The target was an aldolase from Rhodospirillales.

Target sequence: MDALQELKEAHENKFKHEQNILFKAKIRRNRLVGLWAGDLMELSKSDAEKYAEELVELHIKDTGRDRLQVKIVDDFNRHGVHKSEHRIERQIQDFMLQAIEAVKNE

Starting binder: MSRPFTLADAAQMAASVATILENGDEEEVFQAMFEVHQEIEQVQARGSSPDEREILRVLKRLYRRLLREYHRLEAAR

Computed backbone of the complex, before any changes:
């Protein structure tokens, strides 16, 4: 109706669009991290895909807590994969950047 | 937010999600996922009563179904 209401709605739509990009990117990031980690743990292709799905579902287990790095560190220790926590964190960050770029180009 | 999300609200959302799983495209499935996730966050923030746990059980099941369909549609792209 009035110009102020239209501007407010436009800002809300832009914010929601940015939230959608980040939400899509996190899903893609966790899948990519899972496949990468599964490969290092020498899982079969089928088991690596199941692992990736498990990581994608992490973000609905406990809101406000990111358990991705902790889970990977624990799983790597169990499988004898020797990556430092810092190296794992950097890889997760690199996949996040890749995921954001991929989502933006869709 | 004038009233709390209830188990009846979750059942209504389940019906809407069923329609989206049957007929929705990738974007519609994604939007449903986002909306279900938003409700999960809000219900988790309220506490962990038996009512909230039951609601969360329903919502998380809906989320997993939508996520599986979203990945199926993405792979078919």
């Amino acid at each position: 109706m009035d110009a102020l209401q239209e501007l407010k709605e436009a800002h809300e739509n832009k914010f929601k669009h940015e939230q959608n990009i980040l939400f899509k990117a996190k899903i893609r990031r966790n899948r990519l991290v899972g496949l990468w980690a599964g490969d290092l743990m020498e899982l079969s292709k089928s088991d690596a895909e199941k692992y990736a799905e498990e990581l994608v579902e992490l973000h609905i287990k406990d809101t406000g807590r990111d358990r991705l790095q902790v889970k990977i560190v624990d799983d790597f220790n169990r499988h004898g994969v020797h990556k430092s926590e810092h190296r794992i964190e950097r890889q997760i960050q690199d996949f996040m950047l890749q995921a954001i770029e991929a989502v933006k180009n869709e | 937010m004038s009233r709390p999300f209830t188990l009846a609200d979750a059942a209504q959302m389940a019906a809407s999600v069923a329609t989206i799983l049957e007929n929705g495209d990738e974007e519609e499935v994604f939007q449903a996922m986002f909306e279900v996730h938003q409700e999960i966050e809000q219900v988790q923030a309220r506490g962990s009563s038996p009512d909230e746990r039951e609601i969360l059980r329903v919502l998380k099941r809906l989320y997993r179904r939508l996520l599986r369909e979203y990945h199926r549609l993405e792979a078919a792209r």

All structures and outcomes here were computed predictions, and none was measured in an assay.

## Mutant 1

H71→L replaced a histidine in binder helix 3 that rested on target V56. With it in place, the binder was predicted to outperform the starting design. L71 only grazed target I27, R31 and V56, while binder M33 gained contact with I27. A nonpolar side chain may have suited this largely greasy patch. The mutant became the parent.

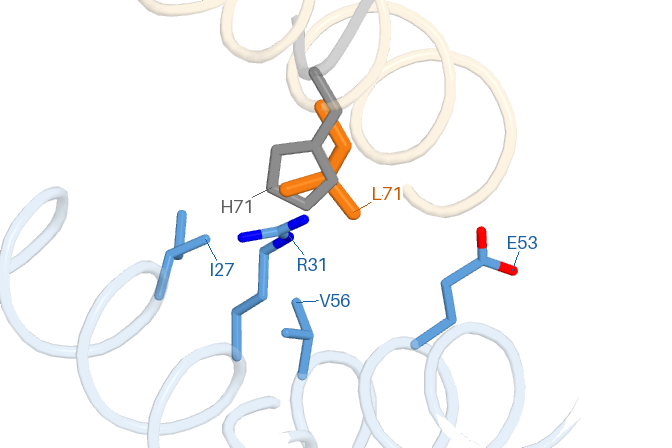
H71→L near target I27, R31, E53 and V56, with the old side chain gray, the new one orange and target residues blue. Only one of the repeated predictions is pictured each time, with dashes for its possible hydrogen bonds; some don't hold up in repeat predictions, and the text doesn't count them.

## Mutant 2

F30→W, F34→Y and Q44→N altered helix 2, where F30 lay against target N20, F23 and K24, F34 against F23, and Q44 brushed K61 and D62. Contact with the target was expected to weaken sharply. W30 and N44 hydrogen-bonded to target N20 and T63 respectively, but binder E27 lost its salt bridge to K24 and M33 left I27. Those losses may have outweighed the new bonds.

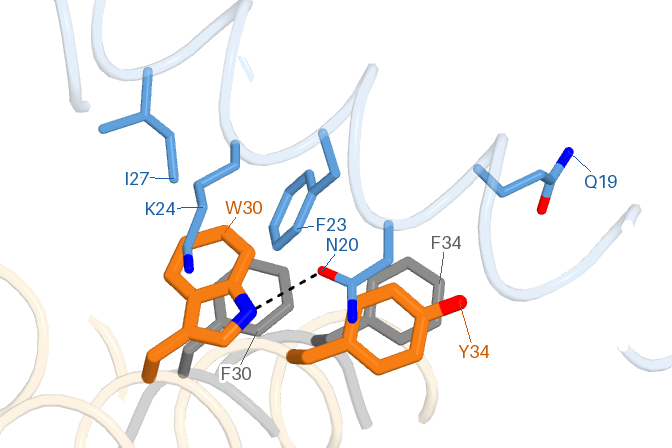
F30→W and F34→Y beside target N20, F23, K24 and I27.

## Mutant 3

F34→Y alone added a hydroxyl to a ring that lay on target F23. The modelled complex was about as tight as the parent's. Y34 kept that contact, so the ring probably mattered more than the hydroxyl. The parent was retained.

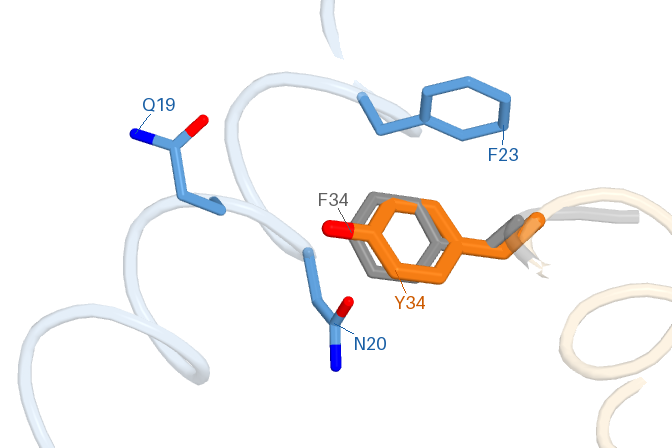
F34→Y beside target Q19, N20 and F23.

## Mutant 4

F30→H and F34→R replaced two rings on target F23, and L71→D a leucine skimming target I27, R31 and V56. Predicted affinity was severely compromised. No reliable binding arrangement emerged, plausibly because three hydrophobic side chains had turned polar or charged at once.

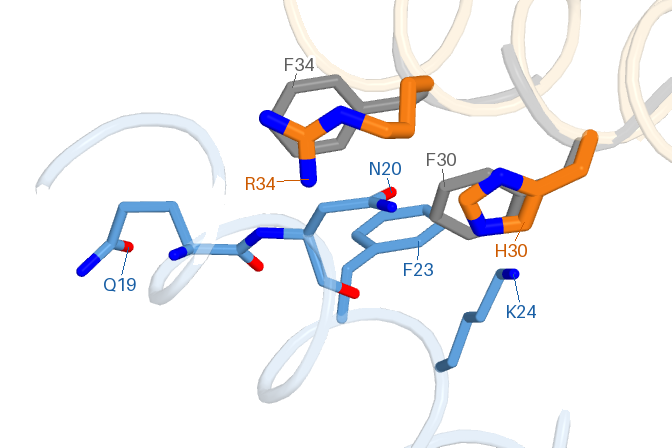
F30→H and F34→R near target N20, F23 and K24.

## Mutant 5

F30→W alone enlarged the ring lying against target N20, F23 and K24. Its predicted effect was to weaken binding. W30 reached target I27 and hydrogen-bonded to N20, but binder E27 again lost its salt bridge and M33 its contact with I27. In this parent, the bulkier ring may have crowded its neighbors.

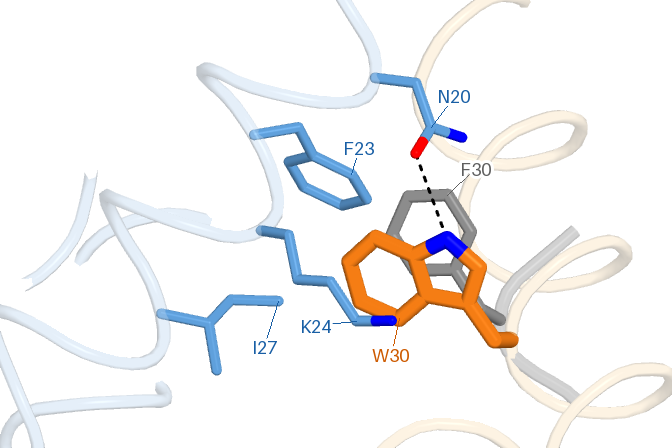
F30→W among target N20, F23, K24 and I27.

## Mutant 6

F30→W was combined with K60→M and L67→Y in helix 3. F30 touched target N20, F23 and K24, K60 grazed target I60, and L67 covered target I27, V56 and E57. With these in place, the binder was predicted to outperform the parent.

W30 sat on target F23, K24 and I27, this time sparing the K24 salt bridge. M60 lay along target E57 and K61, and Y67 spanned I27, E53 and V56. Since W30 alone had fared worse, the helix 3 substitutions probably supplied the gain or helped accommodate it, though their shares were not separable. All three were carried forward.

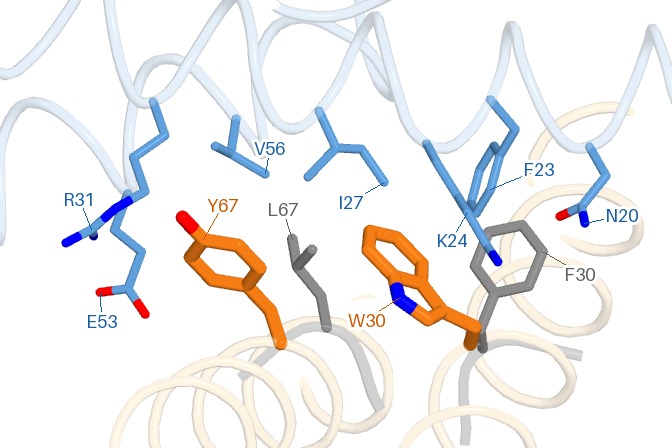
L67→Y and F30→W against target F23, K24, I27, E53 and V56.

## Mutant 7

E27→L removed the salt bridge partner of target K24, and H37→T replaced a ring touching target F23 and I60. Contact was expected to weaken greatly. Binder L27 found no lasting partner, while T37 still touched both residues. The lost charge pair was a plausible cause, though the smaller threonine could have contributed.

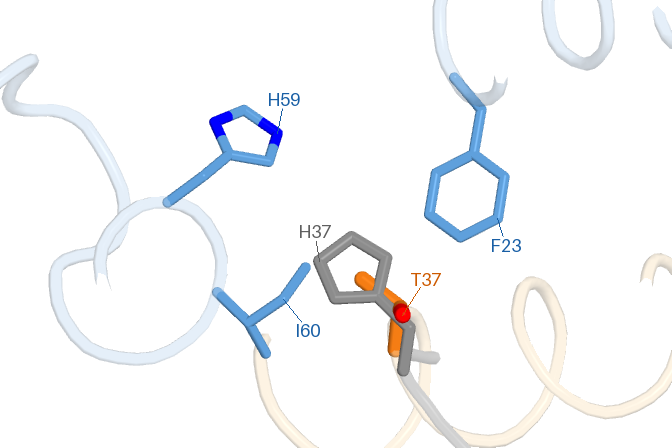
H37→T beside target F23, H59 and I60.

## Mutant 8

M33→E, R64→K and Y67→W changed a methionine on target F23, an arginine touching E53 and paired with E57, and a tyrosine over target I27, E53 and V56. The predicted complex was far looser than the parent's. The model could not place the binder with confidence. Burying a carboxylate against F23 may have been costly, but no substitution was isolated.

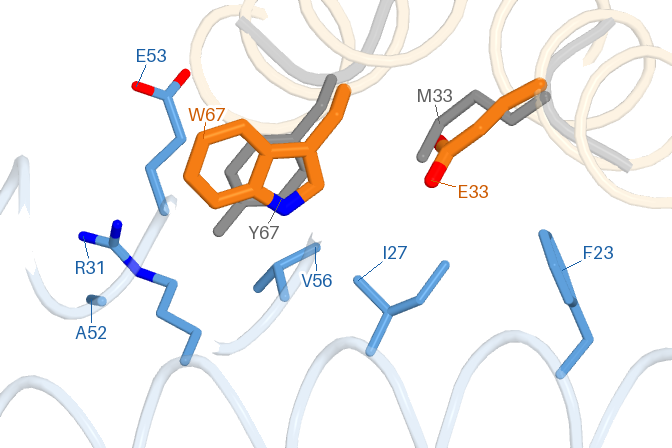
Y67→W and M33→E near target F23, I27, E53 and V56, with the mutant laid onto the parent's pose.

## Mutant 9

H37→L replaced the ring on target F23 and I60, and E74→W a glutamate paired with target R28. Predicted affinity fell steeply. No dependable pose remained to explain why, although trading a salt bridge for a bulky ring was one possibility.

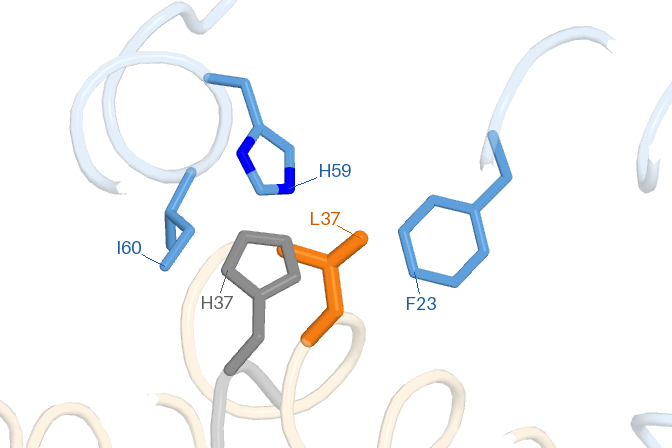
H37→L near target F23, H59 and I60.

## Mutant 10

E27→L, F34→D and M60→P replaced residues touching target K24, F23, and E57 and K61, respectively. Their predicted effect was to weaken binding drastically. The binder shifted: D34 paired with K24, and W30 left target F23 and I27 for V103 and E106. L27 made no stable contact and P60 only a faint one. Proline may have distorted helix 3, while aspartate probably covered F23 poorly.

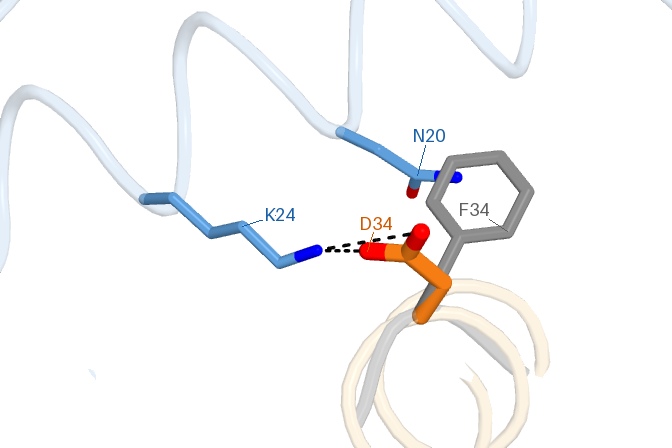
F34→D near target N20 and K24, with the parent laid onto the new pose.

## Mutant 11

Y67→W enlarged the ring over target I27, E53 and V56, and E74→D shortened the partner of target R28. With both in place, the binder was predicted to fall far short of the parent. W67 kept the tyrosine's contacts and added target R31, but D74 lost the salt bridge. Aspartate may have been too short, or tryptophan too bulky.

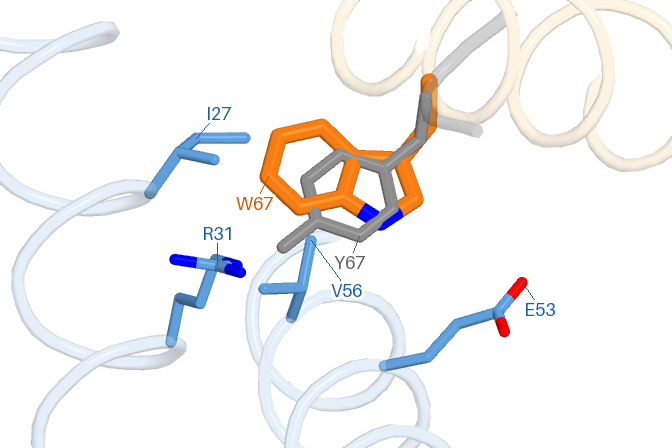
Y67→W over target I27, R31, E53 and V56.

## Mutant 12

H37→N and Y63→I removed two rings that touched target I60, the histidine also touching F23. Contact was expected to weaken. I63 stayed on I60, but N37 kept only F23, and binder I40 also lost I60. Thinner cover of that hydrophobic residue was a likely reason.

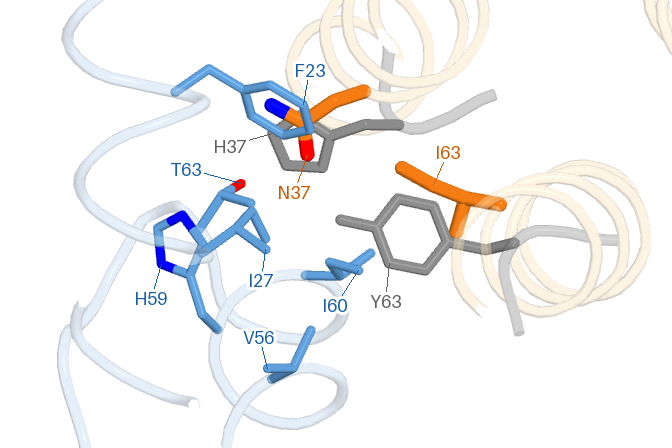
H37→N and Y63→I around target F23, V56, H59 and I60.

## Mutant 13

Y67→I alone replaced the ring spanning target I27, E53 and V56. The modelled complex was much looser than the parent's. I67 reached only V56, and in helix 2, E27 lost target K24 and M33 lost F23. The short, branched side chain probably could not bridge the two target helices.

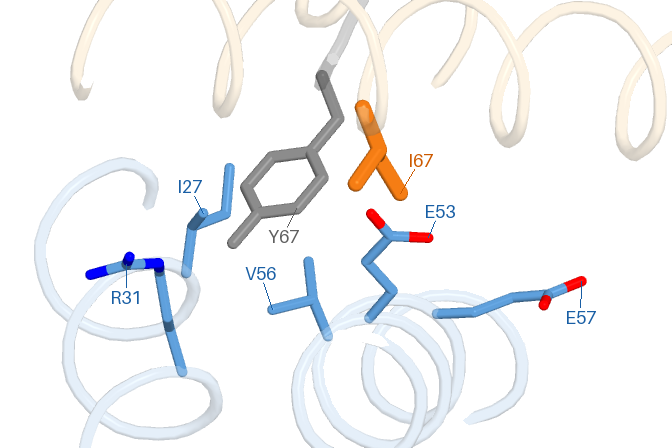
Y67→I near target I27, E53 and V56.

## Mutant 14

F34→Y added a hydroxyl to the ring on target F23, and Y63→F removed one from the ring on target I60. Predicted affinity improved. Y34 stayed on F23, while F63 now touched target I27 and V56 as well as I60. F34→Y had been neutral in an earlier parent, which suggested that the gain came from F63 settling into this nonpolar patch. Both were carried forward.

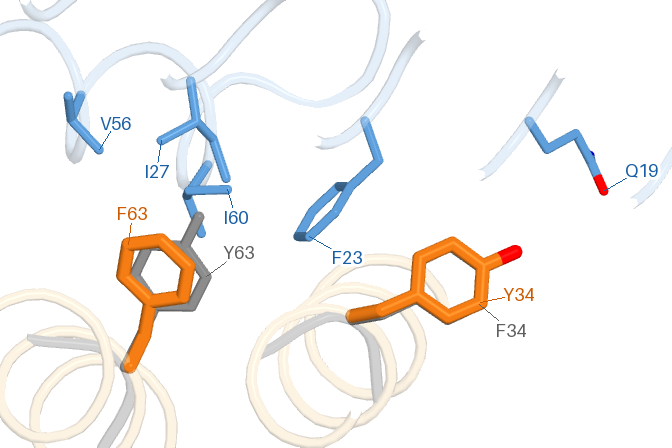
Y63→F and F34→Y against target F23, I27, V56 and I60.

## Mutant 15

Y67→M put a flexible chain in place of the ring over target I27, E53 and V56. Its predicted effect was to weaken binding greatly. M67 kept E53 and V56, but both it and W30 lost target I27, and the K24 salt bridge broke. As in mutant 13, the tyrosine seemed to help seat helix 2 as well.

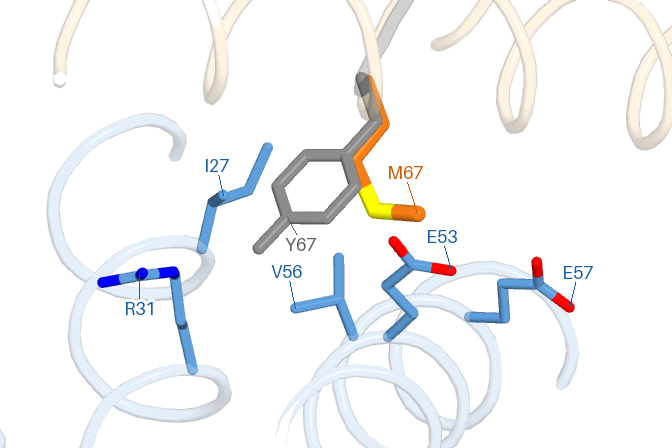
Y67→M near target I27, E53 and V56.

## Mutant 16

F63→L replaced the ring covering target I27, V56 and I60. With it in place, the binder was predicted to do far worse than the parent. L63 touched only I60, as isoleucine had. Hydrophobicity was apparently not enough without the reach of a ring.

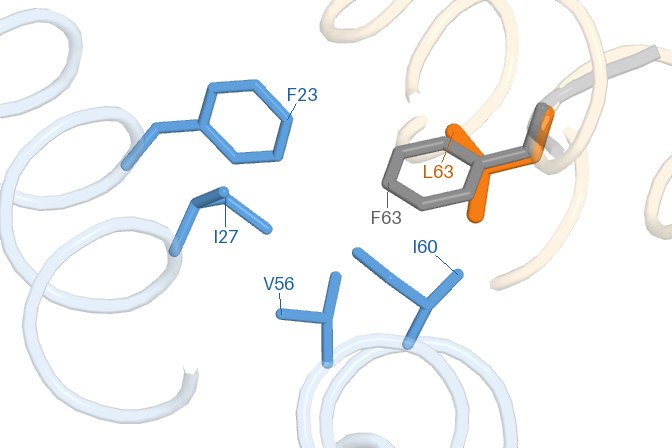
F63→L near target F23, I27, V56 and I60.

## Mutant 17

W30→F, Y34→R and L71→D replaced a tryptophan on target F23, K24 and I27, a tyrosine on F23 and a leucine on R31. Contact was expected to weaken. R34 hydrogen-bonded to target N20 and D71 formed a salt bridge with R31, but positions 30 and 63 both lost target I27, and M33 lost F23. The new polar contacts probably did not repay the lost packing.

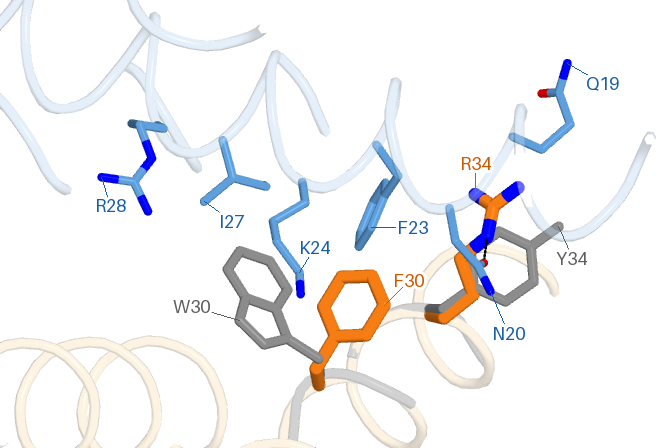
W30→F and Y34→R beside target N20, F23, K24 and I27.

## What the target wanted

The best design was mutant 14, predicted to bind far better than the start through a confidently modelled interface. It carried F30→W, F34→Y, K60→M, Y63→F, L67→Y and H71→L.

Final binder: MSRPFTLADAAQMAASVATILENGDEEEVWQAMYEVHQEIEQVQARGSSPDEREILRVLMRLFRRLYREYLRLEAAR

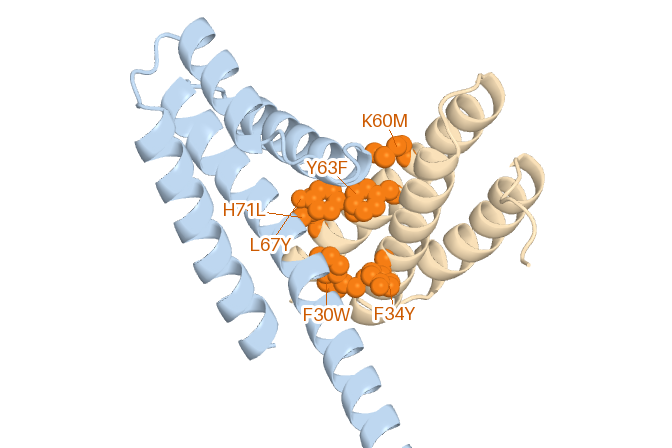
The final complex, with the target pale blue, the binder pale orange and side chains that differ from the start as orange spheres.

The predictions favored broad, mostly aromatic cover of target F23, I27, V56 and I60. The clearest preferences were in binder helix 3: phenylalanine at 63, tyrosine at 67 and leucine over histidine at 71. In helix 2, M33, H37 and either phenylalanine or tyrosine at 34 covered F23. W30 was favored only in the company of M60 and Y67.

Around this core, the final model paired binder E27 with target K24, R64 with E57, and R68 with E53, while Q44 hydrogen-bonded to target K61 and T63. Every mutant replacing E27, H37 or E74 ranked lower, though each carried other substitutions and E74 made no contact in the final model.

The predictions argued against aliphatic replacements for the rings at 63 and 67 and, less directly, against charges facing F23 or proline in helix 3. Extra hydrogen bonds or salt bridges were not favored when they came with a loss of core packing.